The binder covers a largely helical surface of a 4'-phosphopantetheinyl transferase domain-containing protein from Debaryomycetaceae, where arginines and lysines lie among aromatic and aliphatic side chains. The binder is a 121-residue nanobody, and both chains are numbered sequentially as shown, without an antibody numbering scheme. All structures and changes in binding described here are computed, and none is measured.

Target sequence: MNKYGLVLGIGADILQSTRIARLLTKSPSFVSKFSKRILHPTYEYPKLEKLAQSQQVQYLSGAWCAKEAVFKTLDLPDQKQFEFKSWYRYYDSNGKPYIKNDMYKHSDEEFHLSISHDDSIVMATVLRQKIINV

Starting binder sequence: QVQLQESGGGLVQPGGSLRLSCAASGFTFSYYDMSWVRQAPGEGREWVSTILFRGVWTYYADSVEGRFTIARDNVKNTLYLLMDSLKSDDTAVYYCARDPTDSPTESYDYWGQGTQVTVSS

In the starting model, binder Trp47, Leu52, Trp57 and Tyr59 cover hydrophobic target residues that include Leu23, Phe30, Phe34 and Phe84. Binder Asp62 and Glu65 pair with target Lys33, and binder Asp99 with target Lys26. Each mutant is made from and compared with the baseline, the best design up to that point, and all mutations are in the binder.

For Asp102Glu, in CDR3, the call is that predicted binding is essentially flat. Neither aspartate nor the longer glutamate holds a steady contact with the target, so the extra reach appears to offer nothing. The starting design remains the baseline.

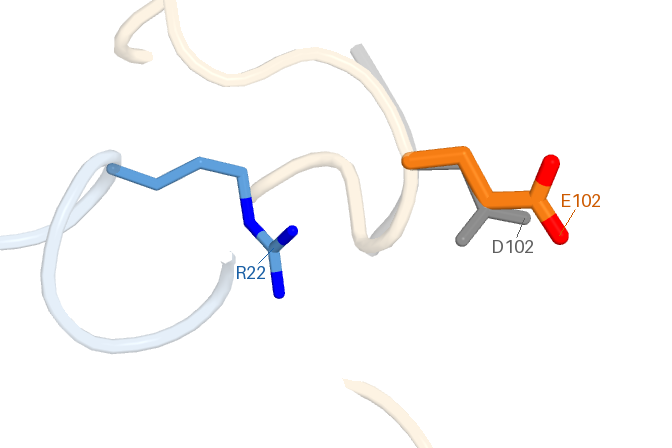
Asp102Glu near target Arg22, with the old side chain in gray, the new one in orange and the target residue in blue. In every panel, a dashed line is a polar contact in that particular model; only those that persist from model to model count as bonds in the text.

Phe53Gly, in CDR2, seems to diminish predicted affinity. The phenylalanine rests against target Arg19, whereas the glycine mutant cannot be placed on the target with confidence. The ring may help to seat this version of the binder, although there is no reliable structure to confirm it. The baseline keeps Phe53.

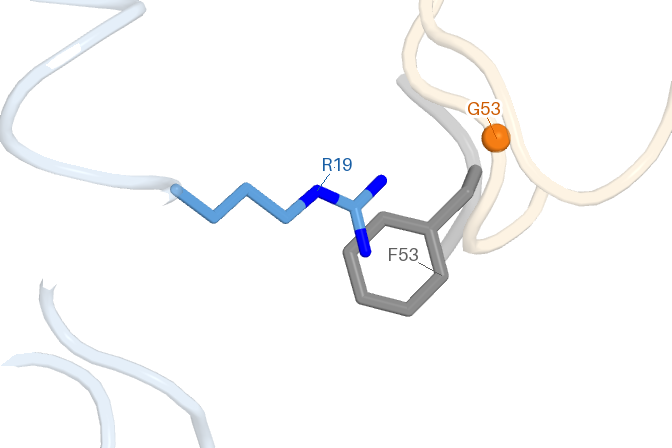
Phe53Gly, shown with target Arg19.

If Pro100Arg is made in CDR3, the binder is expected to bind worse. Proline lies against target Arg22 and hydrogen bonds to it through the backbone. The mutant yields no dependable binding geometry and is set aside. A positive charge beside that arginine is one plausible cause, and altered loop shape is another.

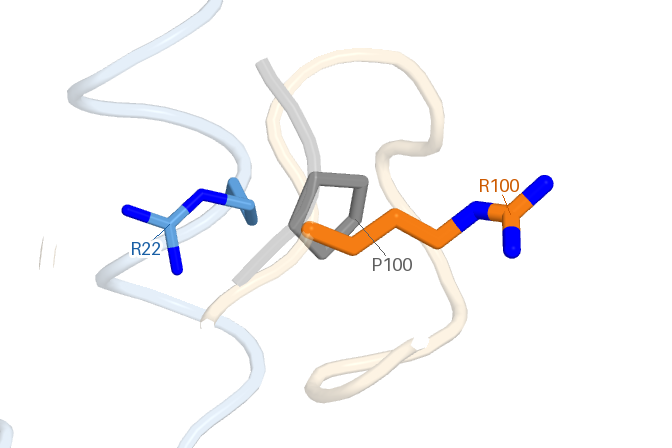
Pro100Arg, shown with target Arg22.

The prediction for Gly55Arg, in CDR2, is that binding is sharply up. Glycine has no lasting contact, but arginine forms a salt bridge with target Glu68 and lies against target Phe71 and Phe84. A long side chain with a positive tip probably suits this combination of an acid and aromatic rings. Elsewhere, binder Trp47, Thr50 and Asp62 gain contacts with target Ser27, Lys26 and Ser29, respectively, while binder Tyr59 leaves target Arg37. This mutant becomes the baseline.

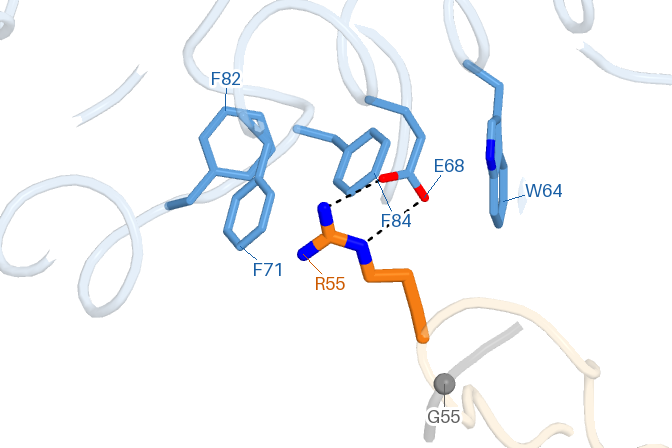
Gly55Arg among target Trp64, Glu68, Phe71, Phe82 and Phe84.

Trp57Glu, in CDR2, appears to lower modelled affinity. Tryptophan spans target Arg37, Ile38, Trp64 and Phe84. Glutamate stays against the arginine and forms a salt bridge with it, but gives up the hydrophobic partners. The new charge pair apparently cannot repay the lost nonpolar burial, and Trp57 is retained.

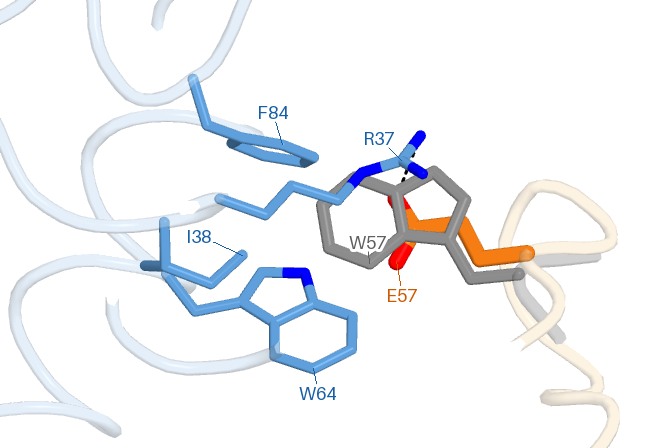
Trp57Glu with target Arg37, Ile38, Trp64 and Phe84.

If Phe53Gly is made on the baseline carrying Arg55, the binder is predicted to bind far better. A backbone hydrogen bond to target Arg19 replaces the ring's contact with that residue. Binder Arg55 takes over from its neighbor Arg54 against target Trp64, and binder Thr105 and Tyr108 engage target Arg22. Since the same mutation is unfavorable in the starting design, a reasonable inference is that Arg55 anchors the loop well enough for a flexible glycine to improve its fit. Gly53 joins the baseline.

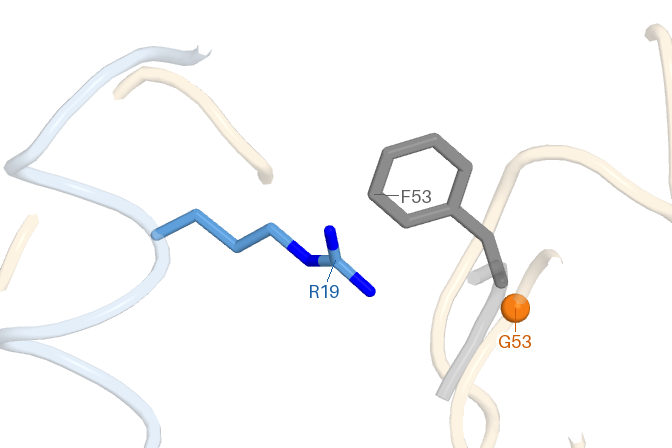
Phe53Gly in the binder carrying Arg55, shown with target Arg19.

For Asp33Gly, in CDR1, computed binding is steeply down. Aspartate forms a salt bridge with target Arg19, and glycine has no stable contact. The binder shifts on the target, its Ser35, Trp47 and Leu52 parting from target Lys26, Ser27 and Leu23. New contacts, including a salt bridge from binder Arg54 to target Glu68, do not compensate. Asp33 probably helps to fix the binder's orientation, and it stays.

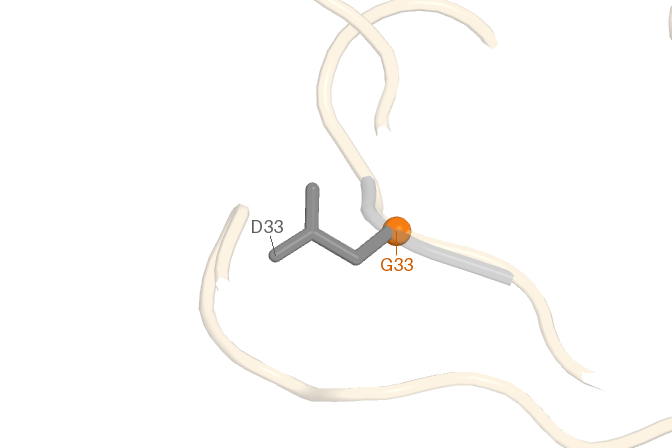
Asp33Gly, with the old binder superposed on the new pose and no target residue near enough to draw.

Together, Tyr31Ser in CDR1 and Val56Gly in CDR2 seem to leave predicted affinity intact. Neither original residue has a persistent contact in the baseline, nor does the new Gly56. Binder Ser31 gains a backbone hydrogen bond to target Arg19 as binder Gly53 loses its own. Binder Arg54 replaces Arg55 against target Trp64 but also approaches the like charge of target Arg19. These exchanges may cancel, and the pair is not adopted.

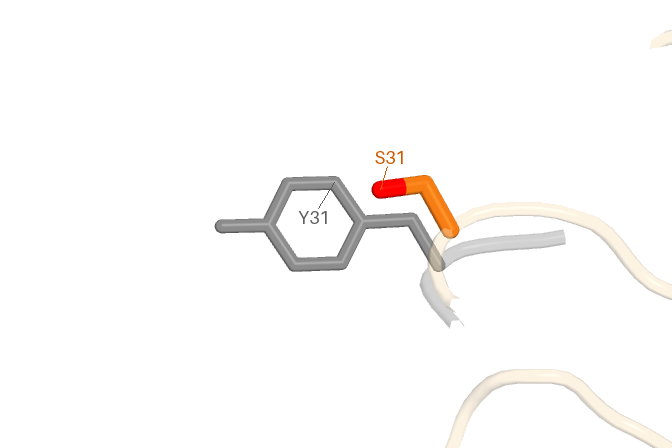
Tyr31Ser, with no target residue close enough to be shown.

If Trp57Glu is made with both Gly53 and Arg55 in place, the binder is expected to bind far worse. Here the tryptophan touches target Phe34 as well as Arg37, Ile38, Trp64 and Phe84, and glutamate again keeps only the arginine, with an added salt bridge. The backbone hydrogen bonds from binder Gly53 to target Arg19 and from binder Thr101 to target Thr18 also disappear. Losses in both backgrounds suggest that this site needs a large hydrophobic group. The baseline is unchanged.

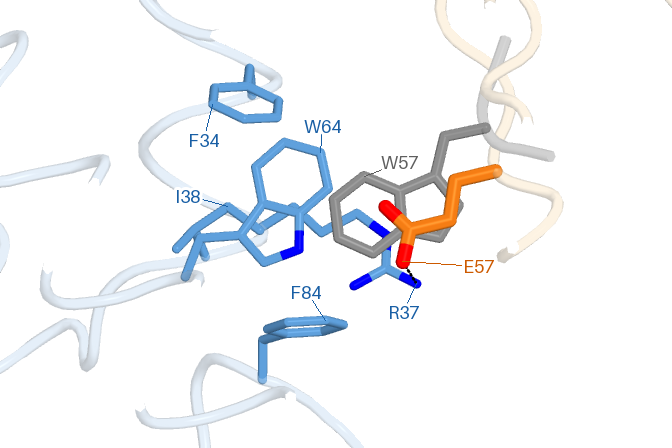
Trp57Glu with target Phe34, Arg37, Ile38, Trp64 and Phe84.

The call for Thr101Gln, in CDR3, is that modelled binding stays about level. Both residues hydrogen bond through their backbone to target Thr18 and to the backbone of target Arg19, which probably explains why the side chain matters little. Binder Asp99 and Tyr108 lose contacts with target Arg22 without an evident net cost. Thr101 is kept.

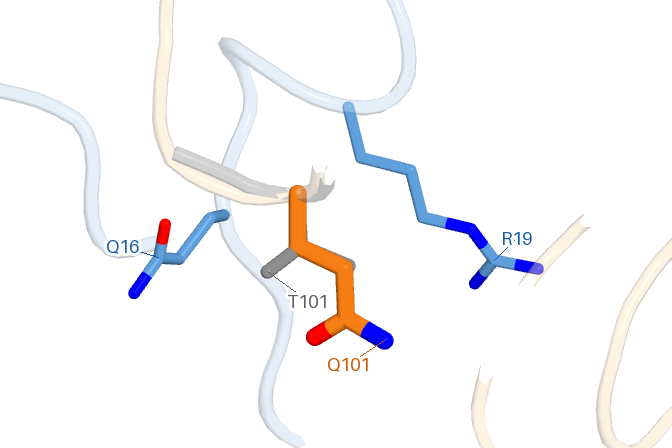
Thr101Gln beside target Gln16 and Arg19.

Val56Gly in CDR2 combined with Pro100Ala in CDR3 seems to enhance predicted affinity. Position 56 has no steady contact before or after, and alanine only grazes target Arg19 and Arg22, where proline sits against the latter. Nearby, binder Thr101 settles onto target Arg19, and the backbone of binder Pro104 hydrogen bonds to target Arg22. Binder Gly53 loses its bond to target Arg19, and binder Arg55 its contact with target Trp64. Less constrained loops may fit the surface better, but neither mutation is tested alone, so the gain belongs to the pair. Both enter the baseline.

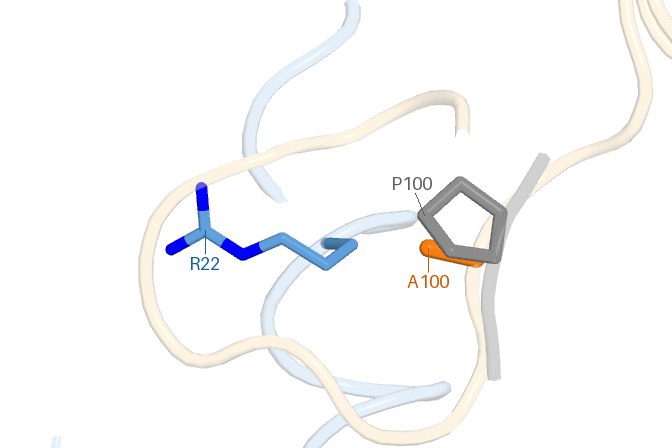
Pro100Ala, shown with target Arg22.

If Tyr108Lys is made in CDR3, the binder is predicted to bind less well. Tyrosine hydrogen bonds to target Lys26, whereas lysine finds no stable partner, and binder Thr101 loses its backbone bonds to target Thr18 and Arg19. The missing bonds and an added positive charge near a basic surface could both contribute. The baseline retains Tyr108.

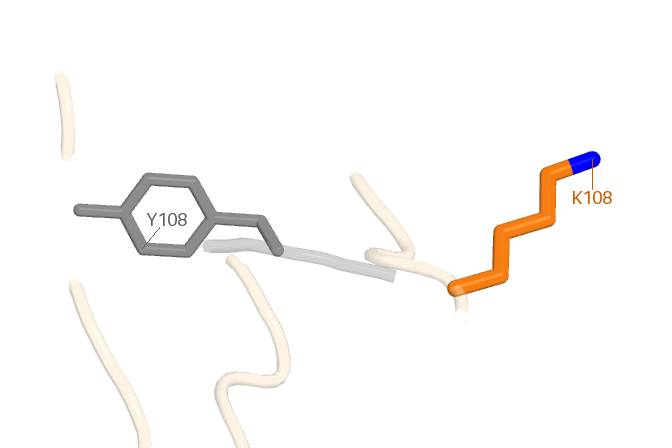
Tyr108Lys, with the old binder overlaid on the new pose and no target residue within drawing distance.

For Thr105Ile, in CDR3, predicted binding is about flat. Threonine only brushes target Arg22, and isoleucine hydrogen bonds to it through the backbone. The contacts do not explain why this added bond brings no clear benefit. The mutation is not carried forward.

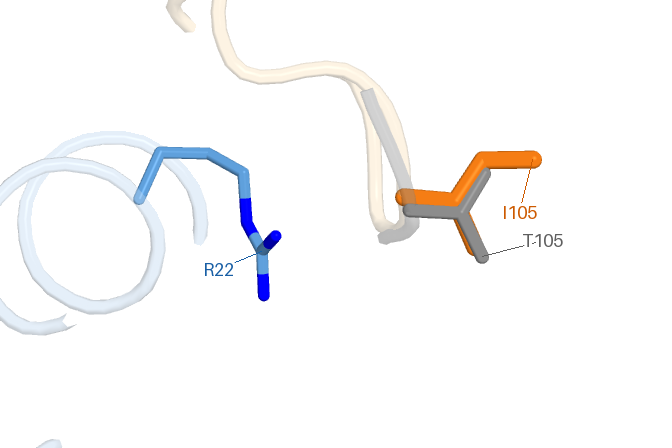
Thr105Ile near target Arg22.

Thr101Ser appears to preserve computed affinity. Serine keeps the backbone bonds to target Thr18 and Arg19 and still lies against the arginine, so the threonine methyl group seems dispensable. Binder Arg54 comes close to that same positive residue without an apparent penalty. The baseline stands.

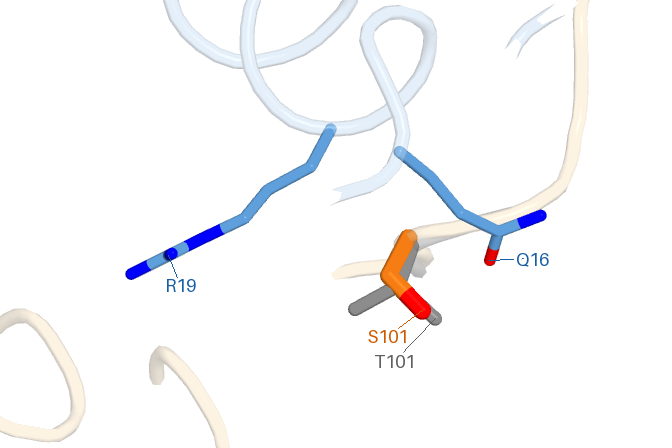
Thr101Ser beside target Gln16 and Arg19.

If Thr101Ala is made, the binder is expected to bind about equally well. Alanine lacks the hydroxyl yet maintains the same contacts with target Thr18 and Arg19. Taken with the glutamine and serine mutants, this suggests that the position works mainly through its backbone. Threonine remains in place.

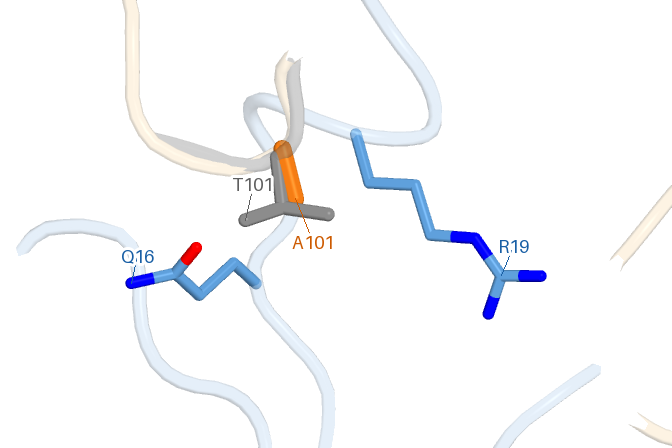
Thr101Ala beside target Gln16 and Arg19.

The best design overall carries Phe53Gly, Gly55Arg, Val56Gly and Pro100Ala. Its interface is modelled with confidence, and it is predicted to bind far better than the starting design.

Final binder sequence: QVQLQESGGGLVQPGGSLRLSCAASGFTFSYYDMSWVRQAPGEGREWVSTILGRRGWTYYADSVEGRFTIARDNVKNTLYLLMDSLKSDDTAVYYCARDATDSPTESYDYWGQGTQVTVSS

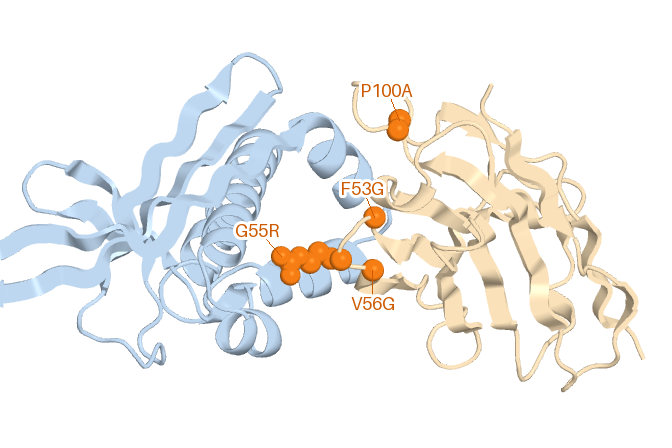
The whole final complex, with the target in pale blue, the binder in pale orange and the side chains that differ from the start as orange spheres.

Against this target, the predictions favor a binder that covers the hydrophobic patch with large side chains. Binder Trp57 lies over target Phe34, Ile38 and Phe84, supported by binder Trp47, Leu52 and Tyr59, whose roles are inferred from contacts alone. Arginine is favored at binder position 55, where it reaches target Glu68 and the adjacent rings. The target's basic residues are met by acidic or hydrogen-bonding groups: binder Asp33 for target Arg19, binder Asp99 and Tyr108 for target Lys26, and binder Glu65 for target Lys33.

Small residues are favored in the binder's loops under particular conditions: glycine at 53 once Arg55 is present, and glycine at 56 together with alanine at 100. Binder position 101 contributes backbone hydrogen bonds and, like 102 and 105, tolerates the substitutions tried. The predictions argue against trading the binder's Trp57 for a salt bridge, removing its Asp33 side chain, or placing a positive residue at 100 or 108 near the target's own arginines and lysines.